An arginine on a loop of the target, a DUF4180 domain-containing protein from Bacteroidales, is the landmark of this site. The starting antibody Fv meets it with a salt bridge, a backbone hydrogen bond and a tyrosine ring, all from the heavy chain.

Target: MKEKSIISHQADGQTFLEVLSEKQFIGSVQDALDLIGEFFGQYYDGIIIHEHSISPRFFELKTRLAGDILQKFSNYHLRLAIVGDWSKYTSHSLAAFIVESNRGRMVNFATSTEEAVALLSRFK

Starting Fv: VH: QVQLVQSGAEVKKPGSSVKVSCKASGYSFNNKDIEWVRQAPGQGLEWMGIIYMIAGFADYNQRFKGRVTITADESTSTAYMELSSLRSEDTAVYYCARGQYEESSGLDLWGQGTLVTVSS VL: DIVMTQTPLSLSVTPGQPASISCRSSQSLLDDDGYTYLHWYLQKPGQSPQLLIYEVSNRFSGVPDRFSGSGSGTDFTLKISRVEAEDVGVYYCMQLSDDTSTFGQGTKLEIK

Backbone model:
């Protein structure tokens, strides 16, 4: 029963929903599916979440959680940005993943909501 | 059903390269990582590297110092491991294996292995 | 690299008797998320390895309940409560850390 709040952001004719919560609300693939389903029927181009809202296991590629979650977003043609502090991670595979992801549109890693909106709005 | 099928045994000369294929069937290839492990005759298992399928990039055991290249072709559901500048100590059985989150974080599906013999 | 050391390297067991295999890591395998990515594999004669135990103590699907895993930090144990003829083979522990994976050197189990 985690309380979530939604902030809508508009950029370049696109709508991005920022989902805020005091506690983690994505810890499994099912949690990601539940989030995707929560916004069915609303018009939006992408979702912004914060690093705190998702399990730390997502950022450990060896757990395979990121691959499974991001495949679900891809299946629903949804773009995702995660706002956090990426400088604290020392894994070279995660660092490479962040760099490569930020060149594309499926998932972006930003350091602020403003940067997340900017990254997401690069694509249509 | 759900399986990884590897290419056949190879005999190679020192200094040449080998490319082993690993064809997946019975599951969605595009989001399950493939790892490569080898086993020299009478020896234990040695991890070689991984391709992270969602990210499309590979990472390697530094012991191989750039001699290994791991790739994947999503259209044929096939992963590849290429080992260059072969030496006699590279004689081994080479395995591909799959990892996934939903059922375990371990390597829960293994290919049958490919014997690569390097001899002069 | 994290070094994984298994003991014993070989054991011979009378059918129906228990067996215990130790795996020790050169540094703690406790991850920041509170999980430990330590797995056990069995390679039967002439076969590919197969997963037995994942994340220290979870039996993989289809693995008999006579197999159990335990441990934490740097010390891990695989136990077989009653060894059967089909358990013959080489047992490996494996760790996953950041960007690397490491196997123990293996423990060969034989029937007396």
């Amino acid at each position: 029963m985690k309380e979530k709040s939604i902030i809508s952001h508009q950029a370049d004719g696109q709508t991005f929903l920022e989902v805020l919560s005091e506690k983690q609300f994505i810890g499994s693939v099912q949690d990601a599916l539940d989030l995707i389903g929560e916004f069915f029927g609303q018009y939006y181009d992408g979702i912004i979440i914060h690093e705190h809202s998702i399990s730390p296991r997502f950022f450990e590629l060896k757990t395979r959680l990121a691959g499974d979650i991001l495949q679900k977003f891809s299946n629903y043609h949804l773009r995702l940005a995660i706002v956090g502090d990426w400088s604290k991670y020392t894994s070279h595979s995660l660092a490479a993943f962040i760099v490569e992801s930020n060149r594309g549109r499926m998932v972006n890693f930003a350091t602020s909501t403003e940067e997340a909106v900017a990254l997401l709005s690069r694509f249509k | 059903q759900v399986q990884l099928v590897q290419s056949g045994a190879e005999v190679k000369k020192p200094g040449s390269s080998v490319k082993v294929s690993c064809k997946a069937s019975g599951y969605s290839f595009n989001n399950k990582d493939i790892e490569w492990v080898r086993q020299a005759p009478g020896q234990g298992l040695e991890w070689m590297g991984i391709i992270y399928m969602i990210a499309g990039f590979a990472d390697y055991n530094q012991r191989f110092k750039g001699r290994v290249t791991i790739t994947a072709d999503e259209s044929t559901s096939t992963a590849y491991m290429e080992l260059s500048s072969l030496r006699s100590e590279d004689t081994a059985v080479y395995y591909c294996a799959r990892g996934q989150y939903e059922e375990s974080s371990g390597l829960d599906l293994w290919g049958q292995g490919t014997l690569v013999t390097v001899s002069s | 690299d994290i070094v994984m050391t298994q003991t014993p390297l070989s054991l011979s067991v009378t059918p129906g008797q228990p067996a215990s295999i130790s795996c020790r890591s050169s540094q703690s395998l406790l991850d920041d998320d509170g999980y430990t990515y330590l797995h056990w594999y069995l390679q039967k004669p002439g076969q590919s390895p197969q997963l037995l135990i994942y994340e220290v103590s979870n039996r993989f699907s289809g693995v008999p309940d006579r197999f159990s895993g335990s441990g934490s930090g740097t010390d891990f144990t695989l136990k077989i409560s009653r060894v059967e003829a089909e358990d013959v083979g080489v047992y490996y522990c494996m760790q996953l850390s950041d960007d690397t994976s490491t196997f123990g050197q293996g423990t060969k189990l034989e029937i007396k």

The structures and binding effects here are model predictions, and experiments might show something different. Numbering runs sequentially along each chain. Antibody residues are marked heavy or light, and unmarked ones, such as that arginine, R64, belong to the target. Each design is built on and compared with the reference, meaning the best design so far.

## Design 1: heavy Y52I and G106Y

Heavy Y52 in CDR-H2 rests against L61 and S93, while heavy G106 in CDR-H3 grazes R64. Replacing both brings a large predicted loss, with no reliable placement on the target. Losing the ring or crowding R64 could be responsible.

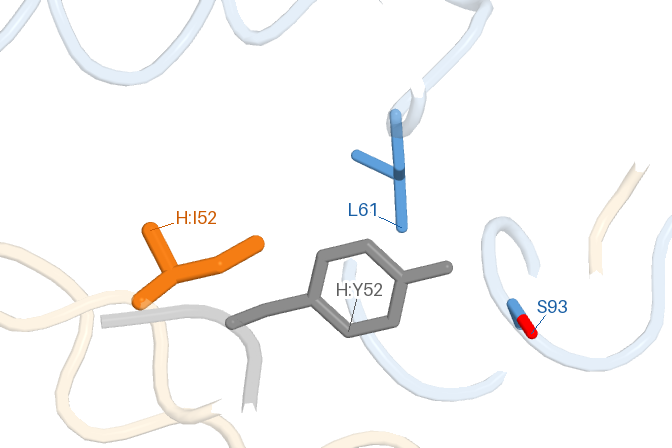
Heavy Y52I near L61 and S93, with the old side chain gray, the new one orange and target residues blue. In every panel, a dashed line is a polar contact in that particular model; the text counts only contacts that most of the models share.

## Design 2: heavy Y52R and G99N

The same tyrosine becomes arginine, and heavy G99, another CDR-H3 glycine skimming R64, becomes asparagine. The Fv is predicted to bind far more weakly. Its position is uncertain, but a flexible cation is plausibly a poor substitute for a ring against L61.

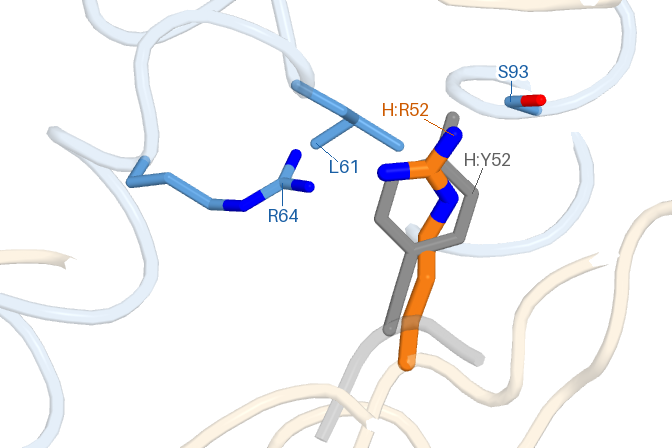
Heavy Y52R with target L61, R64 and S93.

## Design 3: heavy K32R and I54L

Heavy K32 in CDR-H1 forms a salt bridge with D68, and heavy I54 in CDR-H2 nestles against G67, L70 and M106. The modelled interaction gets weaker. The Fv shifts, the arginine only brushes R64, and the leucine lies against R64, G67 and Q71. Heavy E35 also loses its salt bridge to R64. Both replacements preserve chemical class, so shape probably matters.

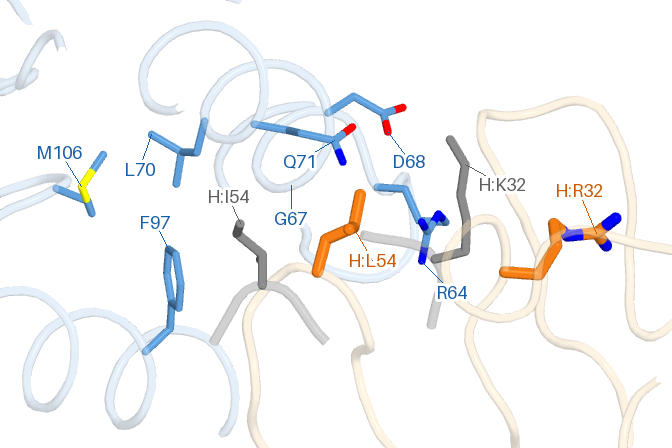
Heavy I54L and K32R among target R64, G67, D68, L70, Q71 and M106.

## Design 4: light D33E and L96S

Light D33 in CDR-L1 pairs with R57 but sits near the like charge of E60, and light L96 in CDR-L3 leans on K62. The result is a predicted gain, making this the reference. The glutamate hydrogen-bonds to S55 and contacts P56, while the serine hardly reaches K62. An extra methylene may let the acid escape E60 and find a new partner.

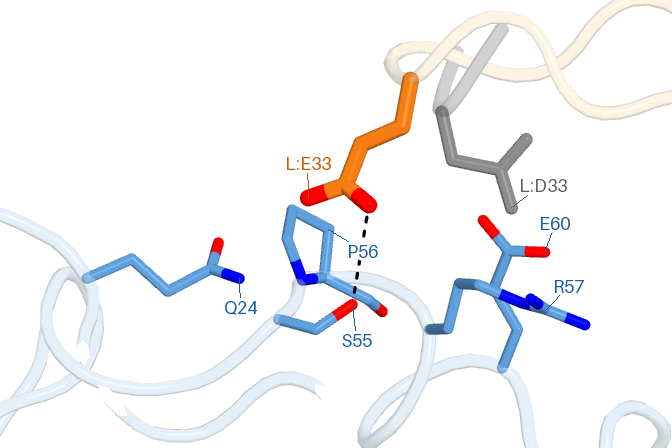
Light D33E with target Q24, S55, P56, R57 and E60.

## Design 5: light Y37W and S101M

Light Y37 in CDR-L1 hydrogen-bonds to R57 and touches T63, and light S101 in CDR-L3 hydrogen-bonds to K62. This design is predicted to bind more weakly. Tryptophan still contacts R57 and T63, but methionine finds no lasting partner. The two missing hydrogen bonds are a likely cost.

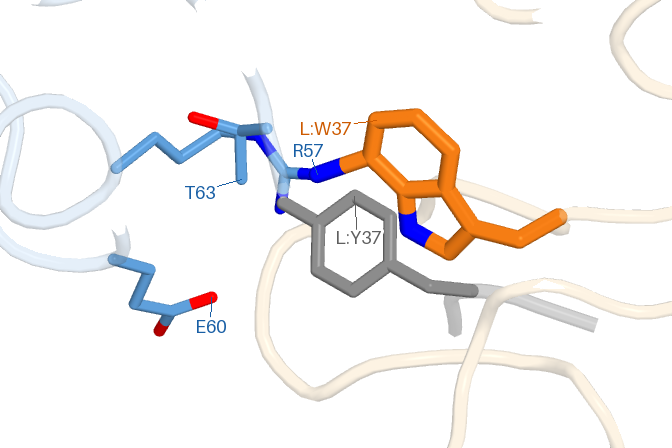
Light Y37W beside target R57, E60 and T63.

## Design 6: heavy N31Q and Y52W

Heavy N31 in CDR-H1 touches Q71, and heavy Y52 now contacts L61, K62 and S93. Enlarging both makes the modelled interaction much weaker. No dependable pose emerges, though the result hints that aromaticity alone is insufficient at heavy 52.

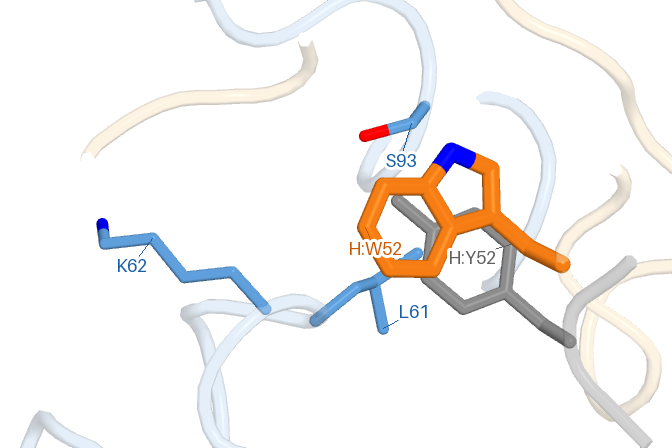
Heavy Y52W with target L61, K62 and S93.

## Design 7: heavy D59Y and light D99G

Heavy D59 in CDR-H2 hydrogen-bonds to H92 and S93. Light D99 in CDR-L3 bonds to both of those, to S91 and, through its backbone, to K62. A large predicted loss follows, and the binding geometry is unresolved. H92 and S93 begin a helix, where exposed backbone NH groups welcome a carboxylate, so removing the acids may remove an anchor.

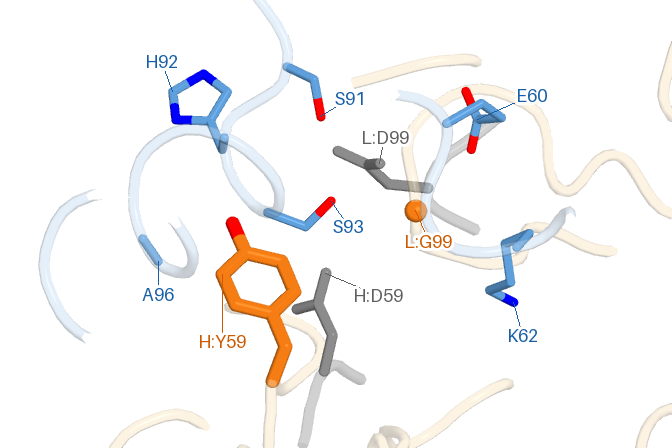
Light D99G and heavy D59Y around target K62, S91, H92 and S93.

## Design 8: heavy F57Y and light E33D

Heavy F57 in CDR-H2 covers L61, S93, A96 and F97, and light E33 engages S55 and P56. Predicted binding weakens. The tyrosine contacts H92, S93 and A96, leaving L61 and F97, while the aspartate loses the S55 bond. A hydroxyl may suit this greasy patch poorly, but either replacement could contribute.

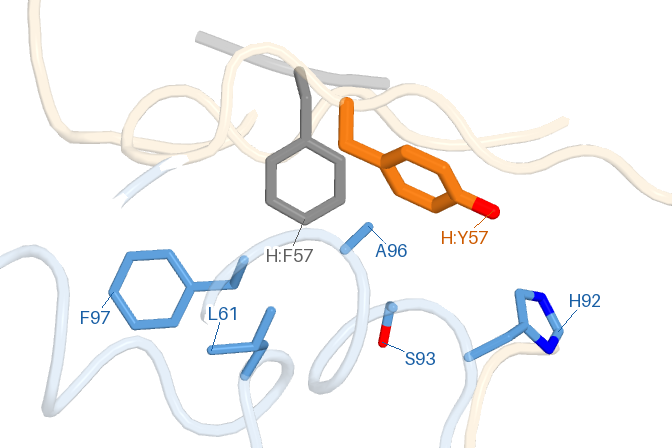
Heavy F57Y against target L61, H92, S93, A96 and F97.

## Design 9: heavy S28T and light E33D

Heavy S28 in CDR-H1 has no persistent target contact, and light E33, the partner of S55, is again shortened. The pair gives a predicted loss. Threonine stays out of contact, while aspartate gives up S55 and sits near E60. This supports the idea that length matters at light 33.

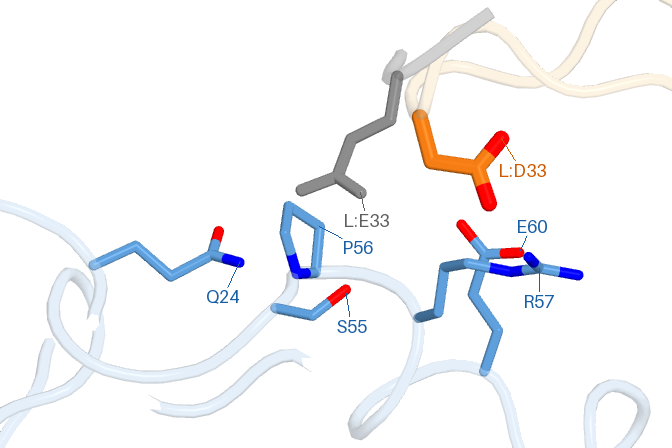
Light E33D with target S55, P56, R57 and E60.

## Design 10: heavy S104G and light T100D

Heavy S104 in CDR-H3 has no regular partner, and light T100 in CDR-L3 just reaches K62. The Fv is predicted to bind more tightly and becomes the reference. Glycine skims T63 and R64, aspartate skims K62 and H92, and heavy S105 gains contact with T63. These contacts explain little, although a more pliable loop or extra negative charge near K62 could help.

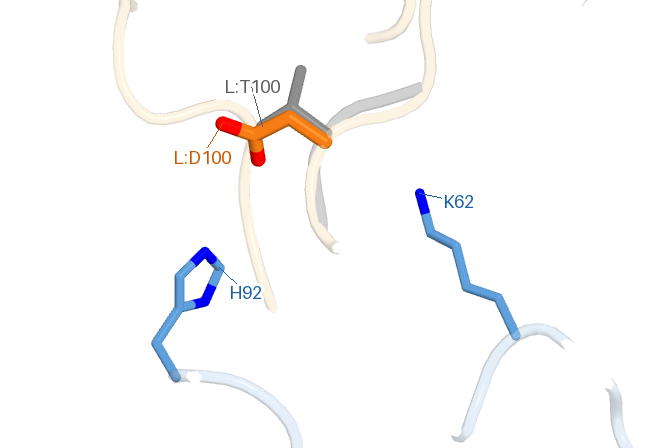
Light T100D near target K62 and H92.

## Design 11: heavy D59Q and light D99H

Heavy D59 bonds to H92 and touches S93, while light D99 holds S91, H92 and S93 by hydrogen bonds. The modelled interaction gets far weaker. The Fv adopts a different pose, with glutamine bonding to the backbone of S87 and Y89, and histidine making a backbone bond with T90. Polarity alone apparently cannot stand in for this pair of acids.

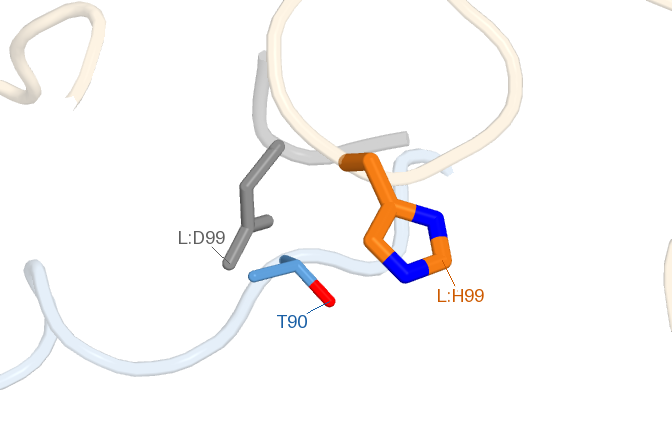
Light D99H near target T90, with the old binder laid onto the new pose.

## Design 12: heavy N31D and D59F

Heavy N31 lies against Q71, and heavy D59 against H92 and S93. Here there is a predicted loss. The new aspartate only grazes D68 and Q71, and phenylalanine touches H92 and S93 without the hydrogen bond. The drop is milder than in designs 7 and 11, suggesting that replacing light D99 accounts for much of theirs.

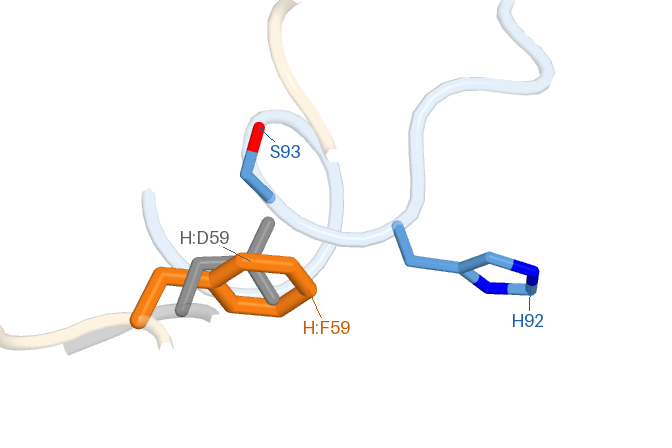
Heavy D59F beside target H92 and S93.

## Design 13: heavy Y52N and F57Y

Both rings contact L61 and S93, with heavy Y52 also reaching K62 and heavy F57 reaching A96 and F97. Binding is predicted to be much weaker. Without a trustworthy pose, the reason is a guess, but both replacements add polarity at a largely hydrophobic surface.

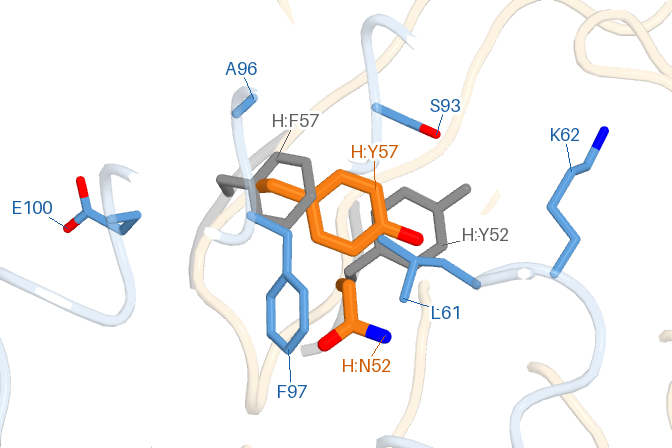
Heavy F57Y and Y52N with target L61, K62, S93, A96 and F97.

## Design 14: light D99Y and S101V

Light D99 grips the stretch from S91 to S93, and light S101 bonds to K62. The predicted loss is large, and the Fv cannot be placed with any certainty. Heavy D59 is intact this time, which again points toward light D99, though the lost serine hydroxyl may add to the cost.

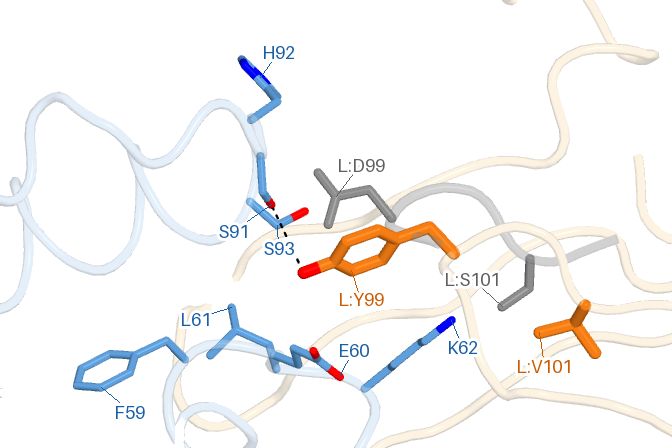
Light D99Y and S101V around target K62, S91, H92 and S93.

## Design 15: light D31E and Y37F

In CDR-L1, light D31 sits near E60 and light Y37 rests on T63. The modelled interaction weakens. Glutamate remains close to E60, phenylalanine contacts R57, E60 and T63, and light E33 loses its S55 bond. Lengthening this acid seems to leave the repulsion unrelieved.

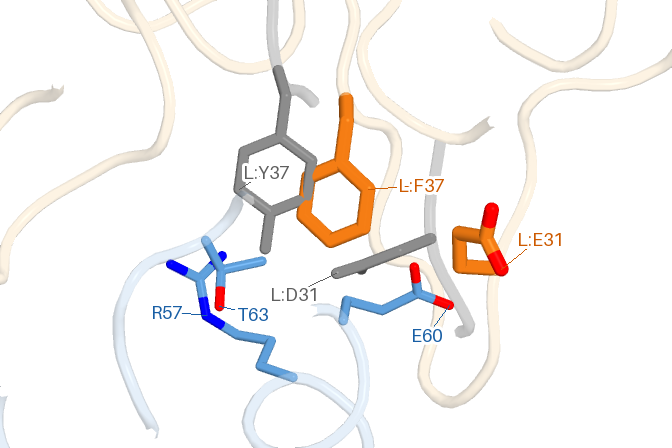
Light Y37F and D31E with target R57, E60 and T63.

## Design 16: heavy N31E and F57L

Heavy N31 contacts Q71, and heavy F57 spans L61, S93, A96 and F97. The replacements give a predicted gain and are carried into the reference. Glutamate keeps Q71, leucine keeps A96 and F97, and heavy I54 picks up F97. A smaller nonpolar side chain may let CDR-H2 settle better, but its effect cannot be separated from the glutamate's.

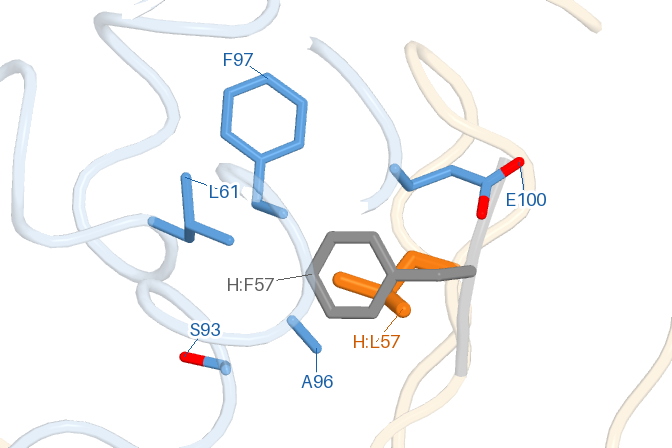
Heavy F57L against target L61, S93, A96 and F97.

## Design 17: heavy G99Q and G104A

Both CDR-H3 glycines lie at the edge of R64, with heavy G104 also near T63. This Fv is predicted to bind more weakly. Glutamine brushes K62 and R64, alanine makes no lasting contact, and the salt bridge from heavy E35 to R64 disappears. Added bulk probably disturbs how the arginine is seated.

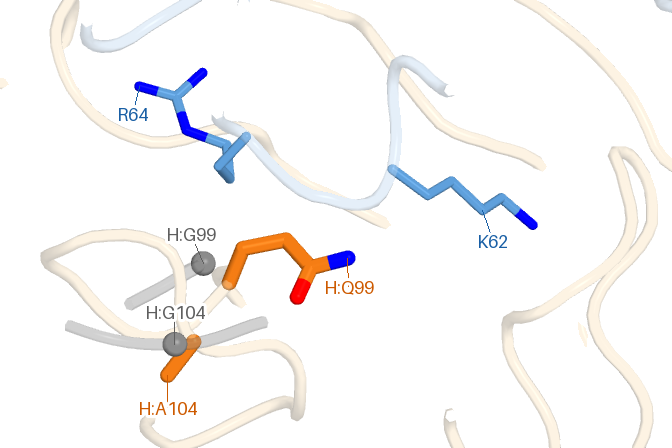
Heavy G99Q and G104A near target K62 and R64.

## What the predictions favor

The best overall is design 16, with a confidently modelled interface and a large predicted gain over the start. It carries heavy N31E, F57L and S104G, and light D33E, L96S and T100D.

Final Fv: VH: QVQLVQSGAEVKKPGSSVKVSCKASGYSFNEKDIEWVRQAPGQGLEWMGIIYMIAGLADYNQRFKGRVTITADESTSTAYMELSSLRSEDTAVYYCARGQYEEGSGLDLWGQGTLVTVSS VL: DIVMTQTPLSLSVTPGQPASISCRSSQSLLDDEGYTYLHWYLQKPGQSPQLLIYEVSNRFSGVPDRFSGSGSGTDFTLKISRVEAEDVGVYYCMQSSDDDSTFGQGTKLEIK

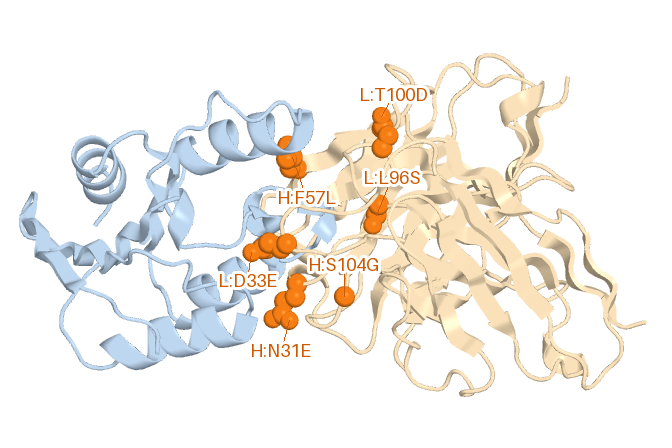
The final complex, with the target pale blue, the binder pale orange and side chains that differ from the start as orange spheres.

Since the replacements all come in pairs, preferences at single positions are inferences. The predictions favor acids around R64, supplied by heavy D33 and E35, with glycines at heavy 99 and 104 leaving room. They favor aspartate at light 99 for S91, H92 and S93, serine at light 101 for K62, and glutamate at light 33 to reach Q24 and S55.

On the hydrophobic face, they favor tyrosine at heavy 52 against L61, isoleucine at heavy 54 against L70, F97 and M106, and a nonpolar side chain such as leucine at heavy 57 against A96 and F97. They weigh against a hydroxyl at heavy 57, a short acid at light 33 and added CDR-H3 bulk beside R64, and most strongly against replacing heavy Y52 or light D99.